# Side-chain choices for a minibinder against an ABC transporter ATP-binding protein

The binder covers a largely hydrophobic stretch of loops and helices, edged with charged residues, on the ATP-binding protein of a bacterial ABC transporter. It is a 63-residue minibinder whose second and third helices supply most of the interface.

Target sequence: MSSVLLENVKKVYRNGQEEVWALKGISLKIEKGQMVAVMGPSGSGKSTLLHIIGGIDYPTEGKVVINGLQIDSLNDKQLSKFRSENIGFVFQFHYLLPEFTALENVMIPIQIKGEKNPKEKASDILKKFNLQHRLNHKPSQMSGGEQQRVAIARAVANDPSLLIADEPTGNLDSQNAKNVIMLFKHLNESKGMTIIIATHDIEIAKYCKYIYYMRDGMLVDIEKV

Starting binder: MTPEEKIEKIMREGVAKDPEGFERAMRESFEKFVEEVKELKRRGDFKEARRAMFRFFRTFFGY

Modelled complex:
């Protein structure tokens, strides 16, 4: 059973008379519980693809089916609810609130959803991520790798079925990048979480089951690792 | 125009200028949002700071 099914997905951006075809017809299928990489140069459409899969943006054409639900046809309110229930996002920059501790940052999605015991839930996640000693530390008191792991903890706080990570190790040295990718592998293996990672780094992509190669808004190759 | 509508418009305009413009728009919005929260907290407007935080994360992260 597929987690992601795309059929001829296109995305055009128009600015006055200029048209930019960010995606030119992407068809792909990702099975539940797979960890996959998307590789390609800057401007190849990787981020656009992840935003459409994650329900941040609509395709111009084509069909987007996530966990059996066609999301390209949802209105804004429905799409927002879909994201909150199904999707975790991690970006290259951590977007941690500088005045909030690690614990407070991870509590945010739990509080927005209205779940009980947000402090206990956030603490448990941070403990599993080996960040129990950072609960009350602000981002300025943590390494870049620790900051990114807190951002991942926040992204999975509501137990999403699909985790989407756009260049999640792009600002990290090699050891911190390895720690982050091993955390993704742990989530994939222990929770059966489907994970899509966009990266330029082949050493990161090699941890994934499949590598989808993009160029100029097109899927140009698929490699089984 | 509500703050949410302003943020969404900024994001849309940033994306329209550049296929990868979402990250730039998001980063710029985050920087402005962080300054807004600092000012609200300095003034003692803690409830509004919390509301601004929820708006940002609902808009960009889908929470």
């Amino acid at each position: 059973m597929s987690s992601v099914l795309l059929e001829n997905v296109k995305k055009v951006y128009r600015n006055g008379q200029e048209e930019v075809w960010a995606l030119k017809g992407i068809s792909l299928k990702i099975e539940k519980g797979q960890m996959v990489a998307v590789m390609g140069p800057s401007g190849s459409g990787k981020s656009t693809l992840l935003h459409i899969i994650g329900g941040i943006d609509y395709p111009t054409e084509g069909k987007v089916v996530i966990n059996g639900l066609q999301i390209d046809s949802l209105n804004d309110k429905q799409l927002s609810k879909f994201r909150s229930e199904n999707i975790g996002f991690v970006f290259q920059f951590h977007y941690l609130l500088p005045e909030f501790t690690a614990l407070e940052n991870v509590m945010i999605p739990i509080q927005i959803k209205g779940e009980k015991n947000p402090k206990e839930k956030a603490s448990d996640i941070l403990k599993k991520f080996n960040l129990q000693h950072r609960l009350n530390h602000k981002p300025s008191q943590m390494s870049g790798g620790e900051q990114q792991r807190v951002a991942i903890a926040r992204a999975v706080a509501n137990d999403p079925s699909l985790l989407i990570a756009d260049e999640p190790t792009g600002n990290l040295d090699s050891q911190n990048a390895k720690n982050v990718i091993m955390l993704f592998k742990h989530l994939n293996e222990s929770k059966g979480m489907t994970i899509i990672i966009a990266t330029h780094d082949i050493e990161i992509a090699k941890y994934c089951k499949y590598i989808y190669y993009m160029r100029d808004g097109m899927l140009v190759d698929i490699e089984k690792v | 125009m509500t703050p949410e509508e302003k943020i969404e418009k900024i994001m849309r305009e940033g994306v329209a200028k550049d296929p990868e413009g979402f990250e730039r728009a998001m980063r710029e919005s985050f920087e402005k949002f962080v300054e807004e929260v600092k000012e609200l907290k300095r003034r003692g407007d803690f409830k509004e700071a919390r509301r601004a935080m929820f708006r940002f994360f609902r808009t960009f992260f889908g929470y």

All structures and changes in binding described here are predictions, with no measurement behind them. Each candidate makes one substitution in the reference, the best design so far, and replaces it only by ranking better.

## 1. F57W

The first candidate, F57W, ranks worse than the starting design. From helix 3, the phenylalanine lies against target L97, I108 and R154. Tryptophan leaves L97 for target P109 and I112, while binder Y63 loses its contact with R154. Binder F54 gains target I108, but the larger ring seems to disturb more than it adds.

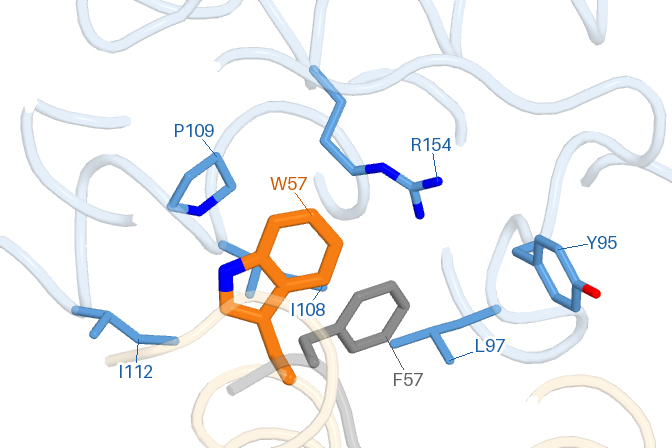
F57W, with the old side chain gray, the new one orange, and target L97, I108, P109, I112 and R154 blue. Throughout, dashed lines are the polar contacts of just the one model drawn; the text counts only contacts that most of the models share.

## 2. A16L

A16L leaves the ranking essentially unchanged. This helix 1 alanine only grazes target Y13, R14 and N15, and leucine merely brushes Y13. The extra hydrophobic bulk apparently finds little to bury itself against, and alanine stays.

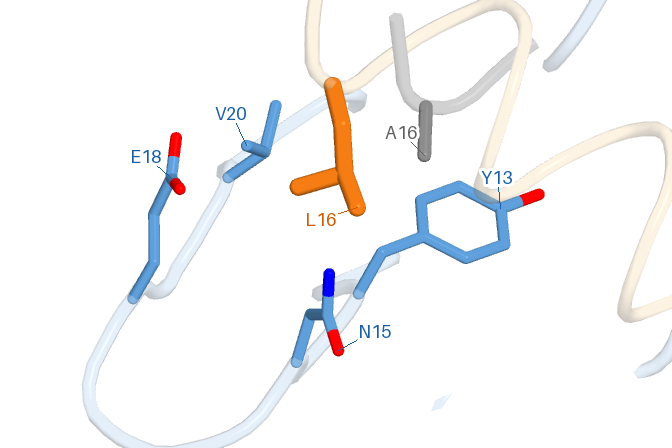
A16L near target Y13, N15, E18 and V20, with the old binder laid onto the new pose.

## 3. Y63F

With Y63F, the design is predicted to bind more weakly. The binder's terminal tyrosine rests against target P109, I112 and R154. Phenylalanine keeps the hydrophobic partners but loses R154, and binder R58 comes away from I112. The hydroxyl may help position the ring, although no specific hydrogen bond is evident.

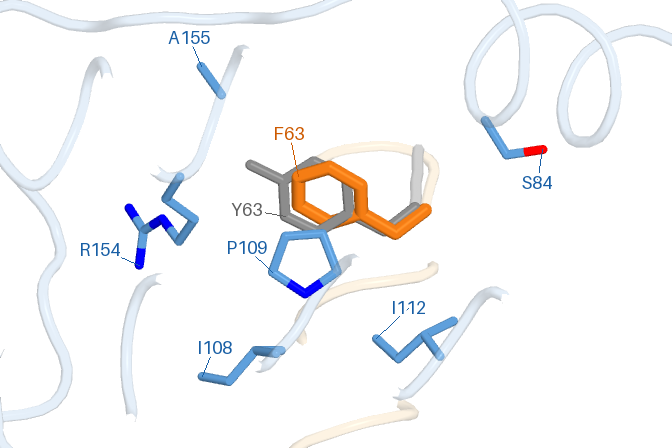
Y63F beside target P109, I112 and R154.

## 4. P19S

P19S ranks level with the reference and is not kept. The proline, early in helix 2, contacts target Y13 and V20, whereas serine meets target S47. One modest contact patch appears to stand in for another.

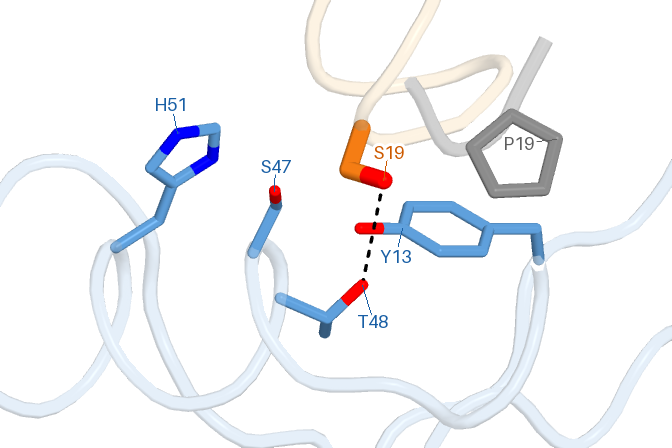
P19S near target Y13, S47, T48 and H51, with the old binder overlaid on the new pose.

## 5. E23F

Predicted binding is about the same with E23F. The helix 2 glutamate sits near target D166, a potentially repulsive pairing. Phenylalanine removes the charge but only skims D166 and target Y95. Either the repulsion costs little or a poorly buried ring cancels the relief, and glutamate remains.

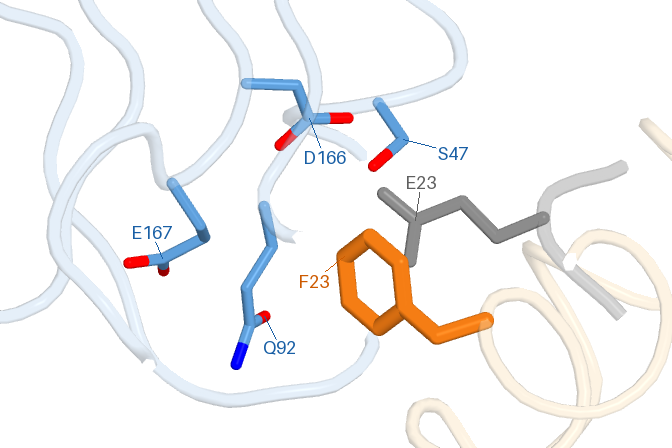
E23F with target S47, Q92, D166 and E167.

## 6. F30S

The F30S candidate ranks far worse. From the middle of helix 2, phenylalanine nestles among target F93, Y95 and L97. With serine, the binder cannot be placed reliably, so its new contacts are unknown. A small polar group presumably cannot replace a ring in covering this hydrophobic patch.

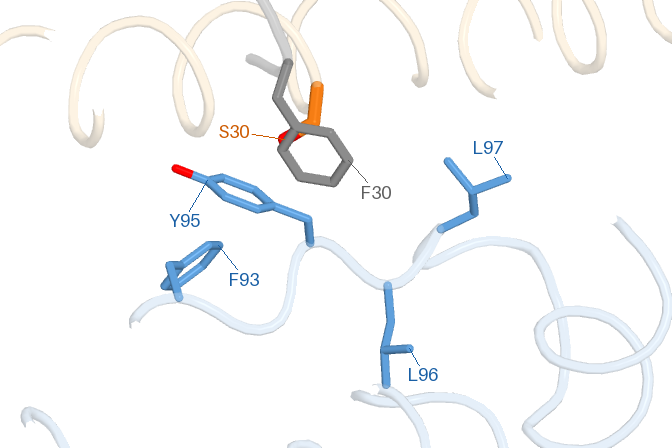
F30S with target F93, Y95, L96 and L97.

## 7. M53V

M53V is predicted to bind more tightly and becomes the reference. At this helix 3 position, methionine and valine both touch target L97, F100 and I108, so a change of partners cannot explain the gain. The compact, branched valine may fit this surface while giving up less flexibility.

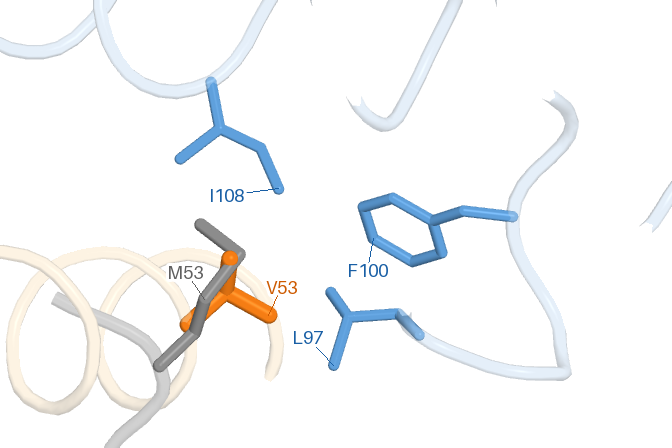
M53V against target L97, F100 and I108.

## 8. M26K

Adding M26K to the new reference makes it rank worse. The helix 2 methionine lies across target F91 and Y95, while lysine retains only Y95. Elsewhere, binder F61 gains target R154, and binder E23 approaches the like-charged target D166. The likely cost is lost packing, together with a charge placed on an aromatic surface.

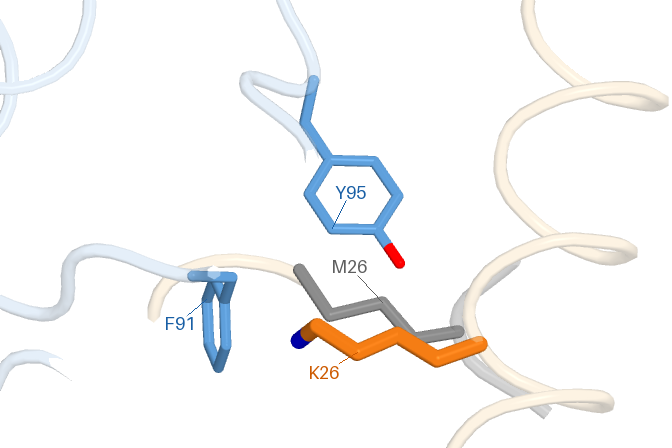
M26K beside target F91 and Y95.

## 9. F57E

Weaker binding is predicted for F57E. Of the ring's target partners, L97, I108 and R154, glutamate keeps only I108, and it forms no salt bridge with the arginine. Again binder F61 picks up R154 and binder E23 nears target D166. Despite the nearby positive charge, this site seems to need hydrophobic coverage.

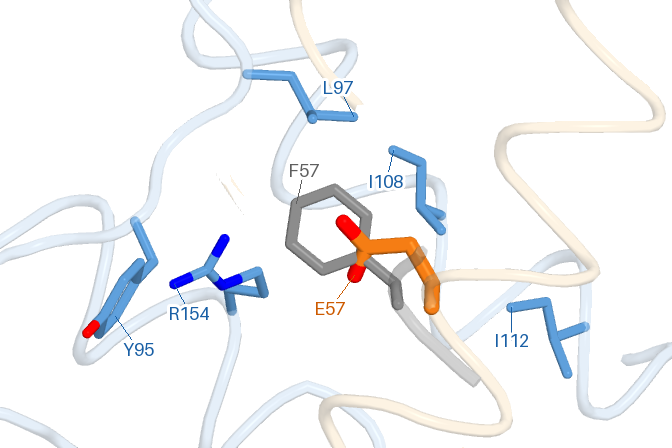
F57E among target Y95, L97, I108, I112 and R154.

## 10. F54L

F54L makes no appreciable difference to the ranking. Leucine preserves this helix 3 position's contacts with target Q111 and I112 and adds I108, while binder T59 gains a backbone hydrogen bond to target R83. An aliphatic side chain appears to serve as well as the ring, but the reference keeps phenylalanine.

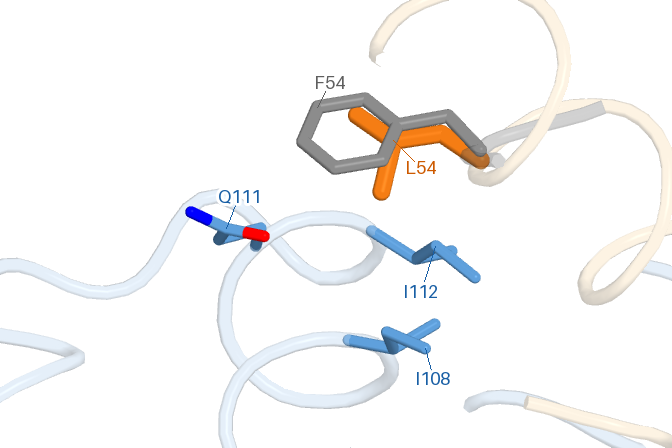
F54L next to target I108, Q111 and I112.

## 11. F57D

With F57D, the design ranks far worse. No dependable bound arrangement emerges, so the fate of the contacts with target L97, I108 and R154 is uncertain. Aspartate carries glutamate's charge on a shorter chain, plausibly leaving even less nonpolar surface to replace the ring.

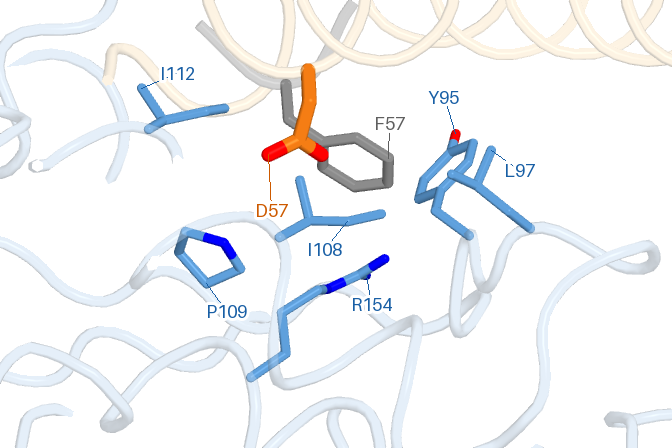
F57D with target L97, I108, P109, I112 and R154.

## 12. A49L

A49L is predicted to bind far more tightly and joins M53V in the reference. Neither alanine nor leucine at this helix 3 position touches the target consistently. The new contacts appear on helix 2: binder V37 meets target E99, and binder K41 hydrogen-bonds to the E99 backbone, though it also nears the like-charged target K138. Leucine may adjust how the binder's helices sit together, bringing helix 2 onto this target loop.

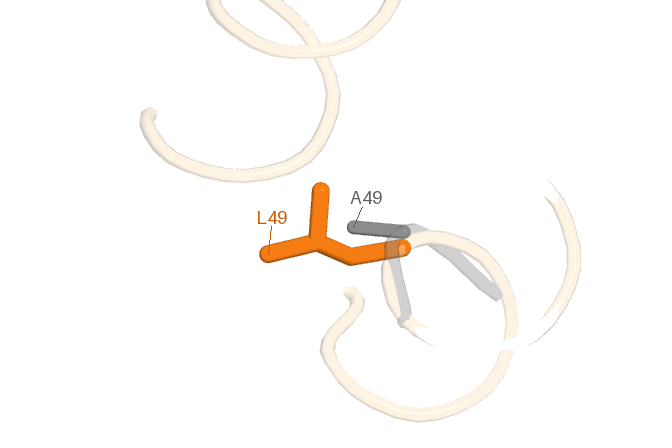
A49L in the binder, with no target residue close enough to be drawn.

## 13. Y63W

Y63W ranks far worse than the updated reference. Tryptophan retains the tyrosine's contacts with target P109, I112 and R154 and adds I108, so the contacts alone do not explain the drop. The bulkier ring may fit only with strain, or the tyrosine hydroxyl may be missed.

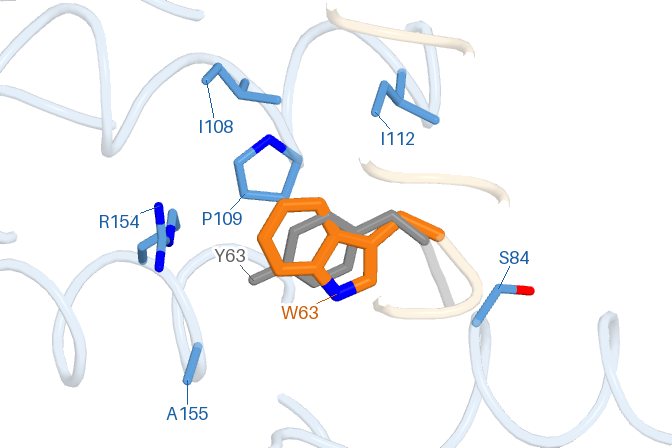
Y63W among target I108, P109, I112 and R154.

## 14. D18G

D18G ranks better and is carried forward. In the loop between helices 1 and 2, aspartate and glycine alike make only glancing contact with target Y13. The neighbouring binder P19, however, gains target S47, T48 and H51. Glycine's backbone freedom probably lets the start of helix 2 settle against that target helix.

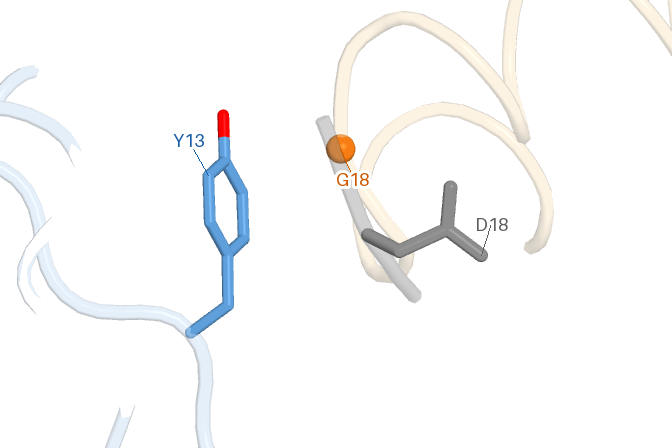
D18G near target Y13.

## 15. K41Y

Much weaker binding is predicted for K41Y. On helix 2, lysine lies along target E99 and hydrogen-bonds to its backbone. Tyrosine still touches E99 and removes the charge pairing with target K138, but loses the hydrogen bond. That bond, perhaps helped by attraction to the glutamate, seems to outweigh any repulsion.

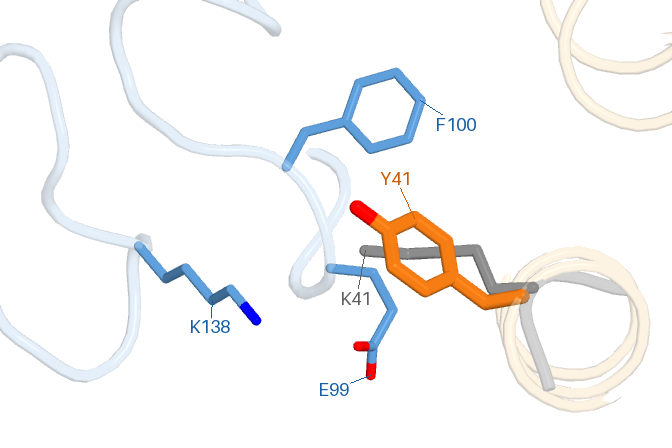
K41Y beside target E99, F100 and K138.

## 16. Y63Q

The Y63Q candidate ranks far worse. In the current reference, tyrosine contacts target P109 and I112. Glutamine abandons both for target S84, to which binder G62 also gains a backbone hydrogen bond. Meanwhile, binder R27 and F61 lose target Y95, suggesting that removing the terminal ring unsettles packing well beyond its own site.

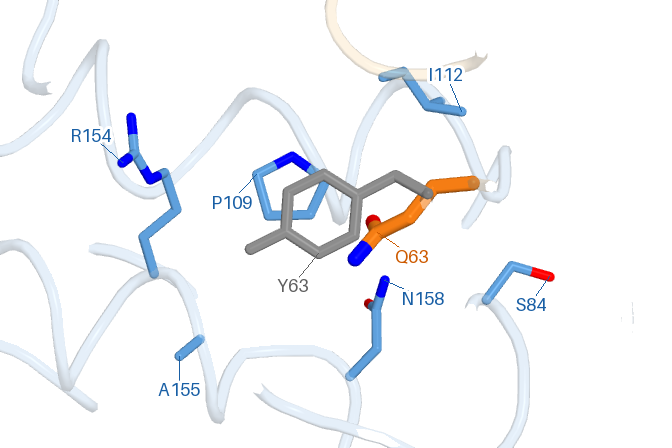
Y63Q with target S84, P109, I112 and R154.

## 17. Y63I

Y63I is predicted to bind more weakly. Isoleucine keeps the tyrosine's partners, target P109 and I112, yet binder R58 loses I112, and binder R27 and F61 again lose target Y95. Hydrophobicity appears sufficient to hold the local contacts, but not the surrounding arrangement.

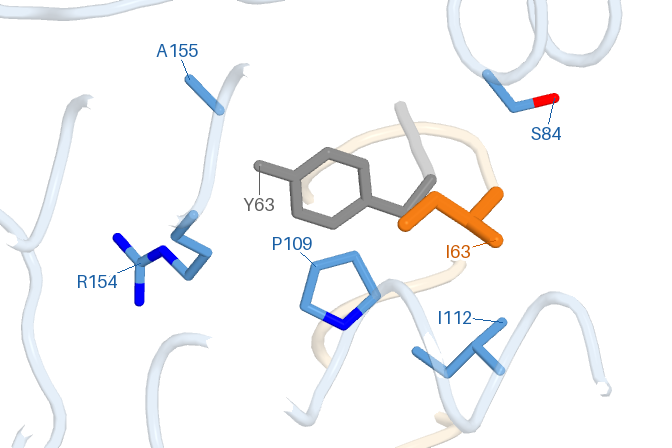
Y63I near target S84, P109, I112 and R154.

## The best design and what the target wants

The best design carries D18G+A49L+M53V. It ranks far better than the start, and its interface is modelled with confidence.

Final binder: MTPEEKIEKIMREGVAKGPEGFERAMRESFEKFVEEVKELKRRGDFKELRRAVFRFFRTFFGY

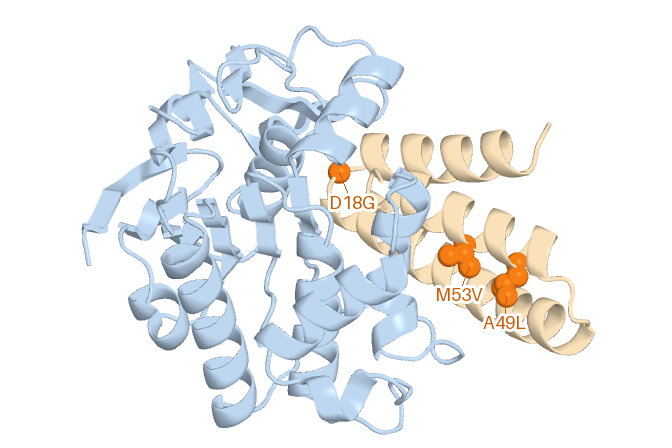
The final complex, with the target pale blue, the binder pale orange, and the side chains that differ from the start as orange spheres.

The predictions favor a closely fitted hydrophobic centre. Binder M26 and F30 cover the target loop from F91 to L97, and appear to need sizeable nonpolar side chains. Against target L97 and I108, valine is preferred to methionine at binder position 53, and phenylalanine to tryptophan or an acid at 57. At binder position 63, over target P109 and I112, tyrosine outranks every alternative tried, whereas 54 accepts leucine or phenylalanine. Binder F22 and F61 also contact target F91, but their importance is untested.

At the margins, the predictions favor binder lysine 41 reaching the backbone of target E99, along with binder glycine 18 and leucine 49, which seem to help by positioning other residues. They argue against putting charged or small polar groups in the hydrophobic centre, enlarging the rings at 57 or 63, and assuming that an added contact makes a better design.